# Antibody variants against the mouse Ribonuclease 3 DRBM domain

Target, the DRBM domain of mouse Ribonuclease 3: DPKSQLQQCCLTLRTEGKEPDIPLYKTLQTVGPSHARTYTVAVYFKGERIGCGKGPSIQQAEMGAAMDALEKYNF

Starting antibody Fv, each chain numbered sequentially: VH: QVQLVQSGAEVKKPGSSVKVSCKASGYNFDDGAYSWVRQAPGQGLEYLGYIIVRLGATNYNEKFKGRVTITADKSTSTAYMELSSLRSEDTAVYYCARTIVFTKSPTPMDVWGQGTMVTVSS VL: DVVMTQSPLSLPVTLGQPASISCRSSQSLLLSNGKTALNWFQQRPGQSPRRLIYKASNRASGVPDRFSGSGSGTDFTLKISRVEAEDVGVYYCMQNLNGRITFGQGTKLEIK

The two are predicted to dock like this:
């Protein structure tokens, strides 16, 4: 799945003198009634926002954010 | 338009190091990833590593076991590749190539530098 | 590491005839986002490499429509519908799965 793939890609990267970091997900917004909620999630690497996604659950929004990051960074 | 201009040819002795520069123009340097690829005489292309400038993050081909160091200087829009402990088999043309990141449709290695000949001889 | 194997390594072609170059990967190049991490490059004699095809089948800007890419999974093909004199050179496939990059050995295209 895209979260696992993004983590794999991030683990191949080296930053100055530090061990590889992993992608971190943060929920930015939750909107809508209980039966039609939309979650917005961003994914970060080393403090840089690298992707954003939306979905009907936090997990699906995270998957969308990971997909967005994979596409933008030409992984 | 977008251009990658590399430093000039180098002749080096075994055991020394070489640092090749790759100056980018006509593009926002921070939105690029810069890859280094070499080609020994009569041989194919061999990947060395890349740097994602905005993240300060690098990836290296494990074959080189830490002999390659790739850096970027945002103030001069220049990427660098340093290869240490040089051997005769490191004689090659060294290319830099850019990938645009932070875009809807990134395309790998869409612009290449002219190449830098590095000759390692005693 | 993903191994990229090209065939043939040498390809003599009659001017105006089609050419086909195969590239096989040791593992699937399909990404979780549905895209394929396979690219083709051309290197004319004495020149830097030039990108032809990205994401298996997308022609780069400025590349003539006689070049096309196809394939999926582990088997990929670059086709030239009618070879021209300017097409002489070495052709490389390249994978960039999971941020790691490897090239095929190259296929040298020559006019008979």
């Amino acid at each position: 799945d895209p979260k696992s793939q993004l983590q794999q890609c991030c683990l191949t990267l080296r930053t100055e003198g530090k061990e590889p970091d992993i992608p971190l997900y943060k929920t930015l917004q939750t909107v809508g009634p209980s039966h039609a909620r939309t979650y917005t999630v961003a994914v970060y690497f080393k403090g840089e926002r690298i992707g954003c996604g939306k979905g009907p659950s936090i997990q699906q929004a995270e998957m969308g954010a990971a997909m967005d990051a994979l596409e933008k960074y030409n992984f | 338009q977008v251009q990658l201009v590399q430093s000039g040819a180098e002749v080096k002795k075994p055991g020394s190091s070489v640092k090749v520069s790759c100056k980018a123009s006509g593009y926002n340097f921070d939105d690029g990833a810069y890859s280094w690829v070499r080609q020994a005489p009569g041989q194919g292309l061999e990947y060395l590593g890349y740097i994602i400038v905005r993240l300060g993050a690098t990836n290296y081909n494990e074959k080189f076991k830490g002999r390659v160091t790739i850096t970027a200087d945002k103030s001069t829009s220049t990427a660098y590749m340093e290869l240490s402990s040089l051997r005769s088999e490191d004689t090659a043309v060294y290319y830099c190539a850019r990938t645009i990141v932070f875009t809807k449709s990134p395309t790998p290695m869409d612009v290449w530098g002219q190449g830098t000949m590095v000759t390692v001889s005693s | 590491d993903v191994v990229m194997t090209q065939s043939p390594l040498s390809l003599p072609v009659t001017l105006g005839q089609p050419a086909s170059i195969s590239c096989r990967s040791s593992q699937s190049l399909l990404l979780s986002n549905g895209k394929t991490a396979l690219n083709w490059f051309q290197q004319r004699p004495g020149q830097s490499p030039r990108r032809l095809i990205y994401k298996a089948s997308n022609r780069a800007s400025g590349v003539p429509d006689r070049f096309s890419g196809s394939g999926s999974g582990t088997d990929f093909t670059l086709k030239i519908s009618r070879v021209e004199a300017e097409d002489v050179g070495v052709y490389y496939c390249m994978q960039n799965l999971n941020g790691r990059i490897t090239f095929g050995q190259g296929t040298k295209l020559e006019i008979k």

Every structure and binding outcome here is predicted from a modelled interface, not measured.

## Step 1: isoleucine in place of light Leu97

Q: Light Leu97 only grazes target Gln5. What does its isomer do?

A: The edit is predicted to be harmless, and the starting design remains the parent, on which further edits are made. Isoleucine also grazes target Gln5, so the shifted branch probably matters little.

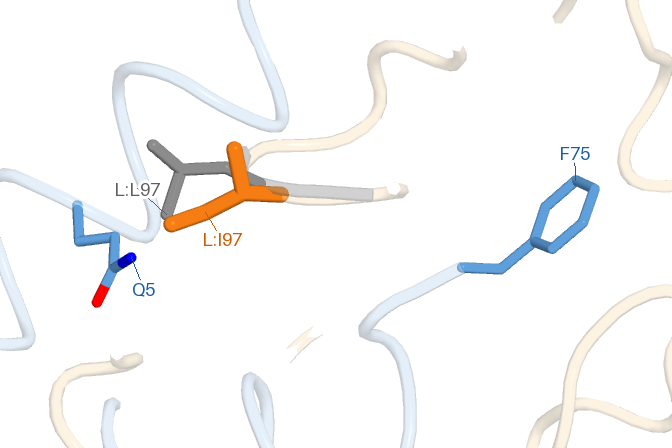
Isoleucine in place of light Leu97 near target Gln5 and Phe75, with the old side chain gray, the new orange and the target blue. Here and below, any dashes link polar atoms that lie close in one sampled model; the text counts only contacts that most of the models share.

## Step 2: leucine in place of heavy Arg54, asparagine in place of heavy Leu55, aspartate in place of light Asn96

Q: Heavy Arg54 touches target Glu48, heavy Leu55 rests against target Phe45, Glu48 and Tyr73, and light Asn96 hydrogen-bonds to target Asn74's backbone. How do the replacements fare?

A: This is a far poorer predicted binder, and the parent stays. No reliable pose emerges to explain why, though asparagine may suit the aromatic patch badly.

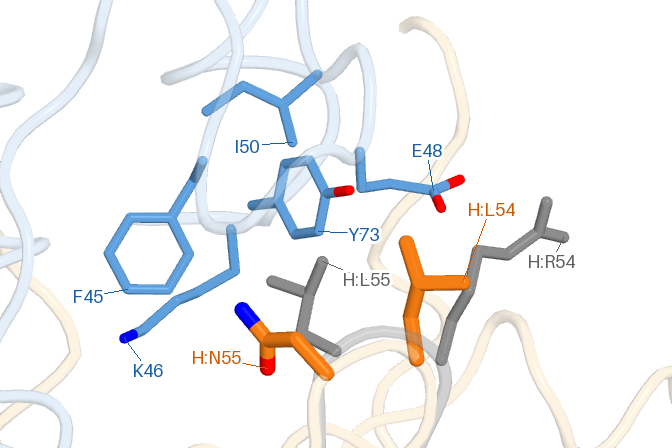
Heavy Leu54 and Asn55, overlaid on the parent's pose, near target Phe45, Glu48 and Tyr73.

## Step 3: aspartate in place of heavy Ile52, serine in place of heavy Gly56, lysine in place of heavy Thr58

Q: Heavy Ile52 contacts target Leu13 and Tyr73, heavy Gly56 skims target Arg14 and Thr15, and heavy Thr58 hydrogen-bonds to that arginine's backbone. What follows from greater polarity?

A: The variant scores far below the parent and is dropped. Its placement is uncertain, but burying aspartate among hydrophobic neighbours could be costly.

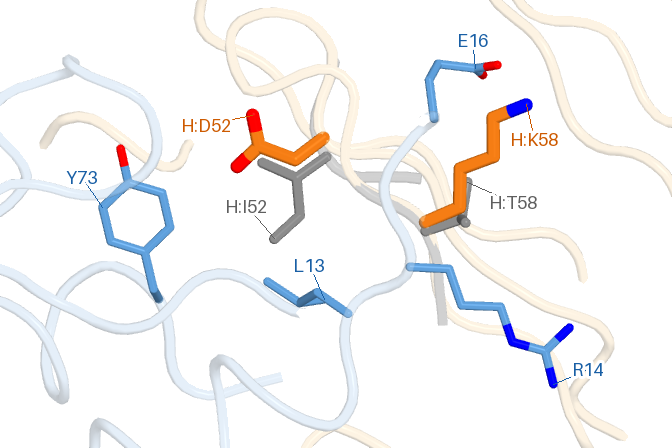
Heavy Asp52 and Lys58 near target Leu13, Arg14 and Tyr73.

## Step 4: glutamine in place of heavy Ala57, asparagine in place of both light Ser32 and Lys35

Q: Heavy Ala57 touches target Leu13, light Ser32 meets target Pro2 and hydrogen-bonds to target Gln5, and light Lys35 has no consistent partner. What do amides do here?

A: The modelled interaction gets much weaker, so the parent stands. Without a dependable pose, crowding at the two small residues is only a guess.

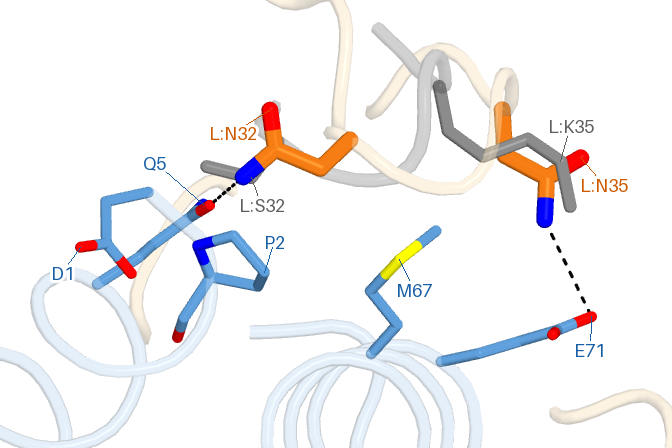
Light Asn32 and Asn35 near target Pro2, Gln5 and Met67.

## Step 5: proline in place of heavy Tyr50, methionine in place of heavy Thr58, glycine in place of heavy Asn59

Q: Heavy Tyr50 leans on target Leu13, while heavy Thr58 and Asn59 hydrogen-bond to the target backbone at Arg14 and Thr12, respectively. How does the variant compare?

A: It scores about level and is not kept. Methionine retains the backbone-to-backbone bond, but proline and glycine make little contact, and light Asn98 loses target Gln5 and Cys9. The contacts do not explain this tolerance.

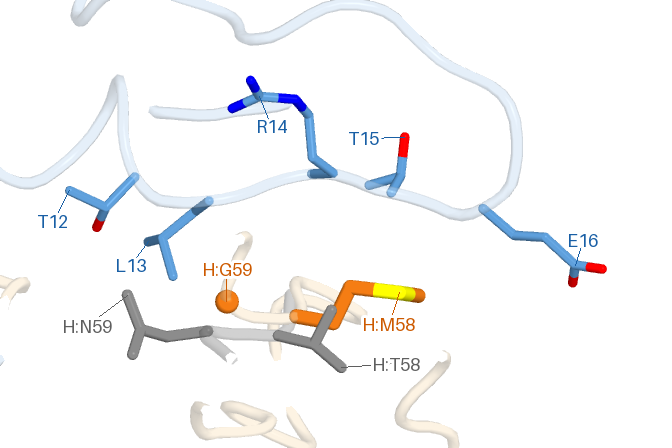
Heavy Met58 and Gly59 near target Thr12, Leu13 and Arg14.

## Step 6: asparagine in place of heavy Thr58, alanine in place of light Ser32, leucine in place of light Asn98

Q: Heavy Thr58 pairs with target Arg14's backbone. Light Ser32 and Asn98 hydrogen-bond to target Gln5 and touch target Pro2 and Cys9, respectively. What happens?

A: The calculation favors this variant, which becomes the parent. Heavy Asn58 and light Ala32 keep their main-chain bonds, while light Leu98 lies against target Gln5, Gln8 and Cys9. Nonpolar coverage of this helix may outweigh the lost side-chain hydrogen bonds, though this step isolates no edit.

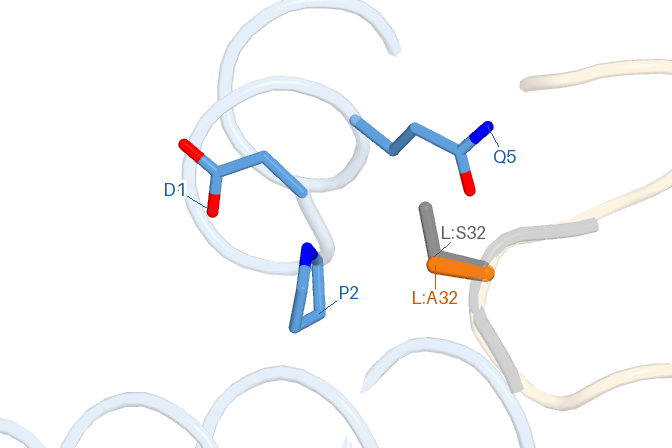
Alanine in place of light Ser32 near target Pro2 and Gln5.

## Step 7: threonine in place of heavy Asn58

Q: Heavy Asn58 bonds backbone to backbone with target Arg14. Does restoring threonine matter?

A: The prediction hardly moves, and asparagine stays. The bond persists, and light Leu98's backbone gains one to target Asn74. The previous gain therefore probably came from the light chain.

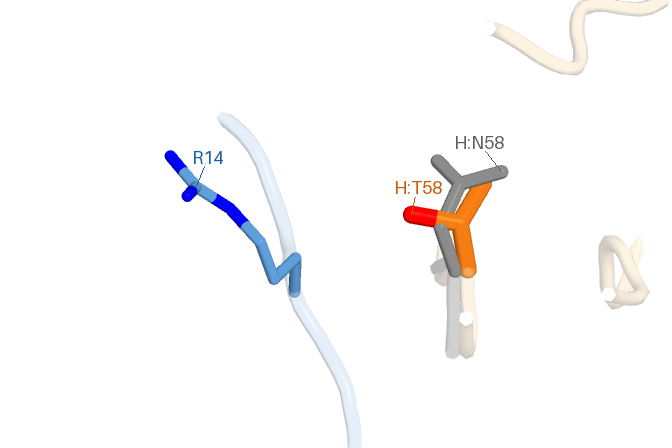
Threonine in place of heavy Asn58 beside target Arg14.

## Step 8: glycine in place of heavy Pro106

Q: Heavy Pro106, in CDR-H3, sits against target Glu71 and Lys72. What does removing its ring do?

A: The result is a better predicted binder and the new parent. The backbones of heavy Gly106 and Thr103 now hydrogen-bond to target Asn74, and heavy Lys104 reaches target Glu71. Glycine probably permits a loop shape that proline restricts.

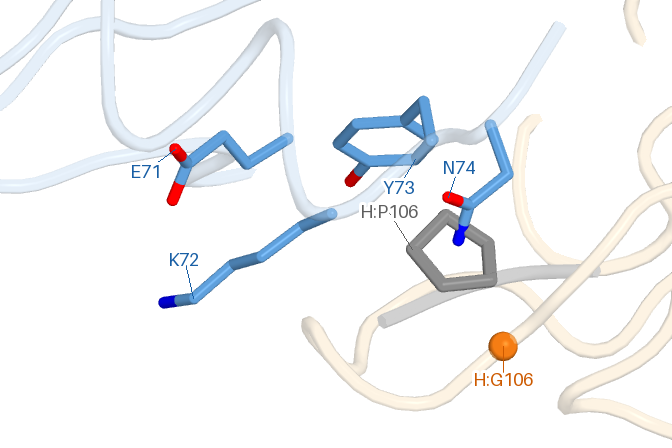
Glycine in place of heavy Pro106 near target Glu71, Lys72 and Asn74.

## Step 9: glycine in place of heavy Phe102

Q: Heavy Phe102 contacts target Tyr73 and bonds backbone to backbone with target Lys72. How does glycine compare?

A: The edit is predicted to be helpful and is carried forward. The backbone bond survives, heavy Ile52 takes up target Tyr73, heavy Pro108 meets target Asn74, and light Leu31 meets target Phe75. Some hydrogen bonds elsewhere disappear, but removing the ring may let neighbours settle closer.

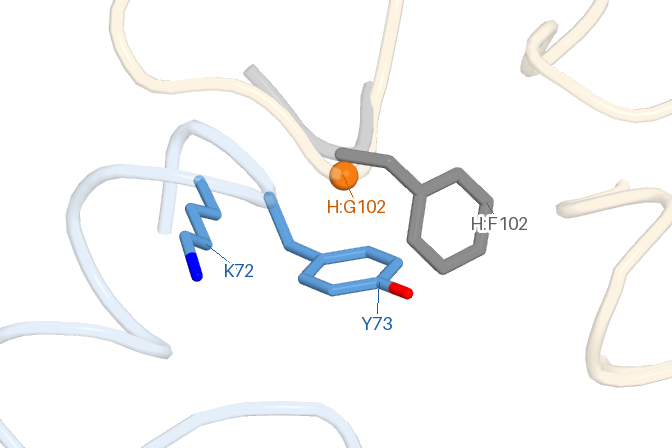
Glycine in place of heavy Phe102 beside target Lys72 and Tyr73.

## Step 10: aspartate in place of heavy Ala57, tryptophan in place of heavy Val101, threonine in place of heavy Gly106

Q: Heavy Ala57 touches target Leu13, heavy Val101 touches target Tyr73, and heavy Gly106 bonds to target Asn74. What do larger residues bring?

A: They are strongly disfavored by the calculation and discarded. Aspartate forms a salt bridge with target Lys46 and tryptophan reaches target Phe75, but threonine loses glycine's bond, and heavy Ile52 and Leu55 leave target Tyr73. Added bulk may displace these contacts.

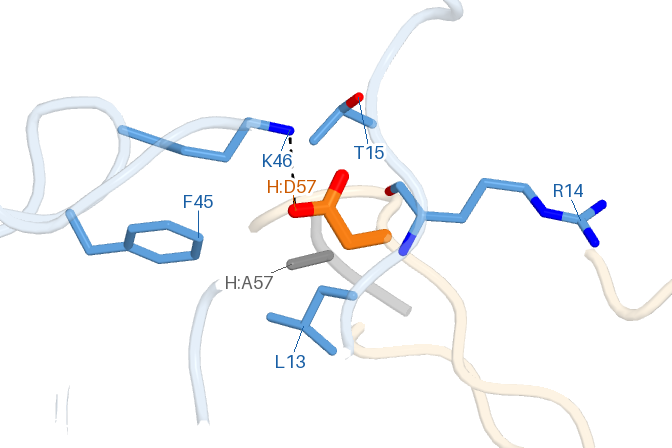
Aspartate in place of heavy Ala57 near target Leu13, Arg14 and Lys46.

## Step 11: glutamine in place of heavy Asn58, tyrosine in place of both heavy Gly102 and light Leu31

Q: Heavy Asn58 and Gly102 bond to the target backbone at Arg14 and Lys72, and light Leu31 touches target Phe75. Where does this variant rank?

A: It scores below the parent, which stays. Both bonds hold, heavy Tyr102 contacts target Tyr73, and heavy Lys104 gains a salt bridge to target Glu71. Light Tyr31 shifts to target Gln5, which loses its bond to light Ala32. Either new ring might disturb the fit.

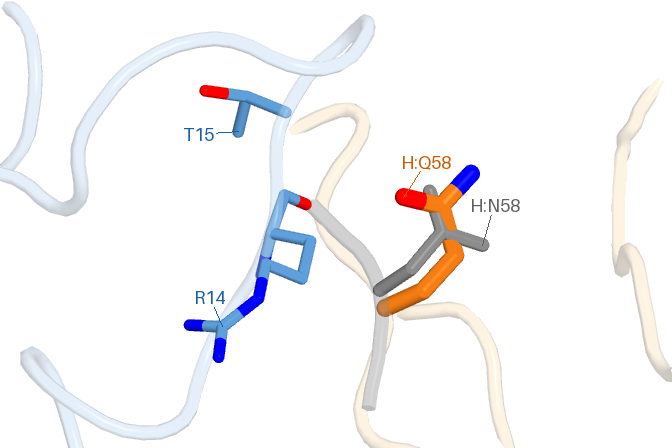
Glutamine in place of heavy Asn58 near target Arg14 and Thr15.

## Step 12: phenylalanine in place of heavy Tyr50, tyrosine in place of heavy Arg54, lysine in place of heavy Pro108

Q: Heavy Tyr50 contacts target Leu13, heavy Arg54 brushes target Glu48 and Tyr73, and heavy Pro108 rests on target Asn74. What is the effect?

A: The combination is predicted to be harmful and is set aside. Phenylalanine adds target Phe75 and tyrosine hydrogen-bonds to target Tyr73, but lysine makes scant contact. Heavy Ile52 and Leu55 lose target Tyr73, and the isoleucine also loses target Leu13, plausibly outweighing the gains.

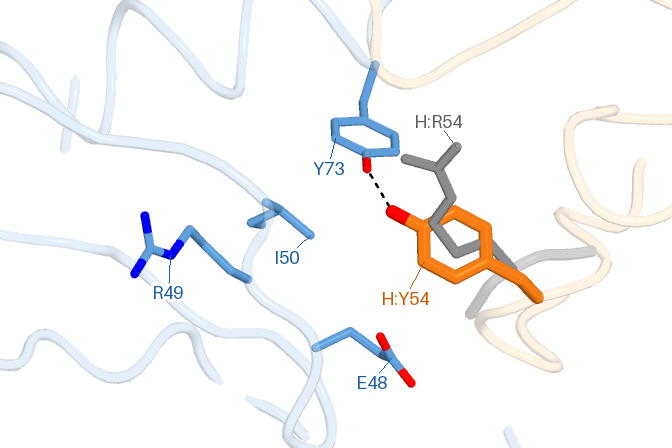
Tyrosine in place of heavy Arg54 near target Glu48 and Tyr73.

## Step 13: threonine in place of heavy Asn58, asparagine in place of heavy Gly102, tyrosine in place of light Asn33

Q: The heavy residues bond to the target backbone at Arg14 and Lys72, and light Asn33 touches target Met67. Does the prediction shift?

A: The modelled interaction is about as strong, and the parent is retained. Both bonds remain, heavy Asn102 touches target Tyr73 and light Tyr33 adds target Glu71, while light Leu31 loses target Phe75. Gains and losses may cancel.

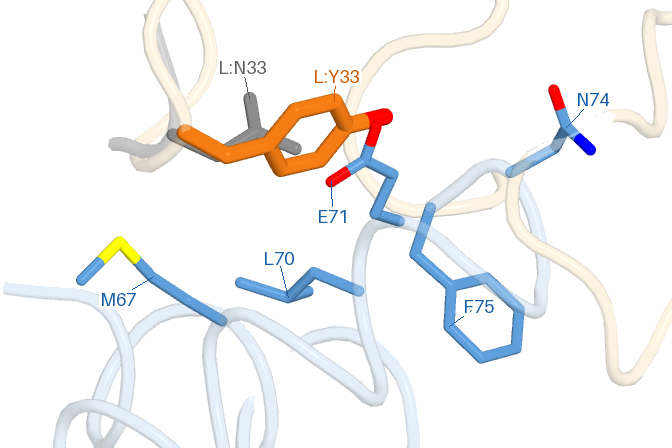
Tyrosine in place of light Asn33 near target Met67 and Glu71.

## Step 14: asparagine in place of light Leu31

Q: Light Leu31 lies against target Phe75. How does a polar replacement do?

A: The calculation has no clear preference, so leucine stays. Asparagine makes only glancing contact and heavy Thr99 loses target Asn74, but a new hydrogen bond from light Asn33 to target Met67's backbone may compensate.

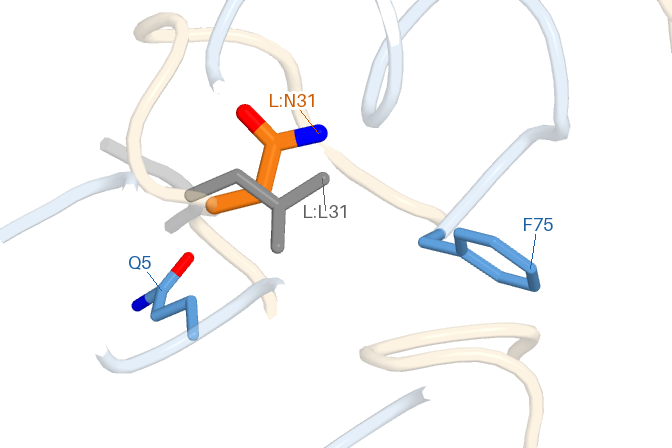
Asparagine in place of light Leu31 near target Gln5 and Phe75.

## Step 15: serine in place of light Ala32

Q: Light Ala32 touches target Pro2 and bonds through its backbone to target Gln5. What does restoring the hydroxyl do?

A: It is predicted to be harmless, and alanine is kept. Serine bonds to target Gln5 through its side chain instead. With step 7, this suggests that light Leu98 drove the gain in step 6.

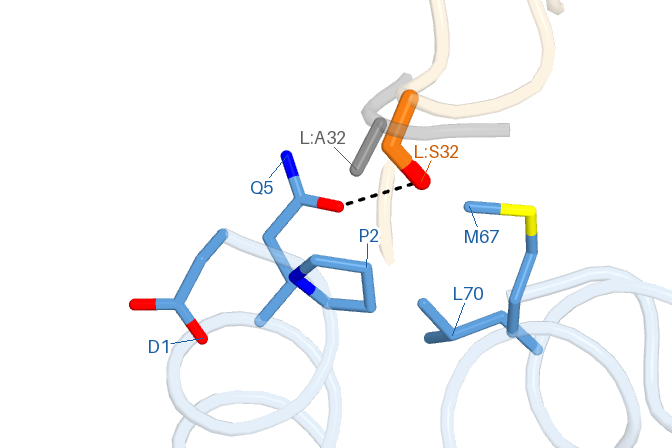
Serine in place of light Ala32 near target Pro2 and Gln5.

## What this target wants from a binder

The best design comes from step 9 and is a far better predicted binder than the start, with a confidently modelled interface. It carries heavy Asn58, Gly102 and Gly106, and light Ala32 and Leu98.

Final design: VH: QVQLVQSGAEVKKPGSSVKVSCKASGYNFDDGAYSWVRQAPGQGLEYLGYIIVRLGANNYNEKFKGRVTITADKSTSTAYMELSSLRSEDTAVYYCARTIVGTKSGTPMDVWGQGTMVTVSS VL: DVVMTQSPLSLPVTLGQPASISCRSSQSLLLANGKTALNWFQQRPGQSPRRLIYKASNRASGVPDRFSGSGSGTDFTLKISRVEAEDVGVYYCMQNLLGRITFGQGTKLEIK

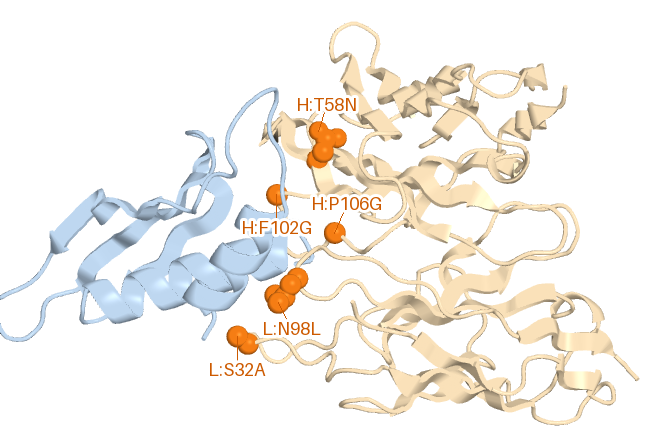
The final complex, with the target pale blue, the binder pale orange and side chains differing from the start as orange spheres.

The predictions favor aliphatic side chains at heavy 52, 55 and 101 around target Tyr73, with heavy Ile52 and Ala57 covering target Leu13. They appear to prefer leucine at light 98, against the target helix bearing Gln5, Gln8 and Cys9. In CDR-H3 they favor glycine at heavy 102 and 106, whose backbones bond to target Lys72 and Asn74. Heavy 58 holds target Arg14 through its backbone and tolerates several side chains, and light 31, 32 and 97 allow some variation.

The calculations argue against proline at heavy 106 and phenylalanine at heavy 102. Less certainly, because the edits came in groups, they discourage polar residues at heavy 52, 55 and 57, and bulk that draws heavy Ile52 and Leu55 away from target Tyr73, even when new polar contacts form.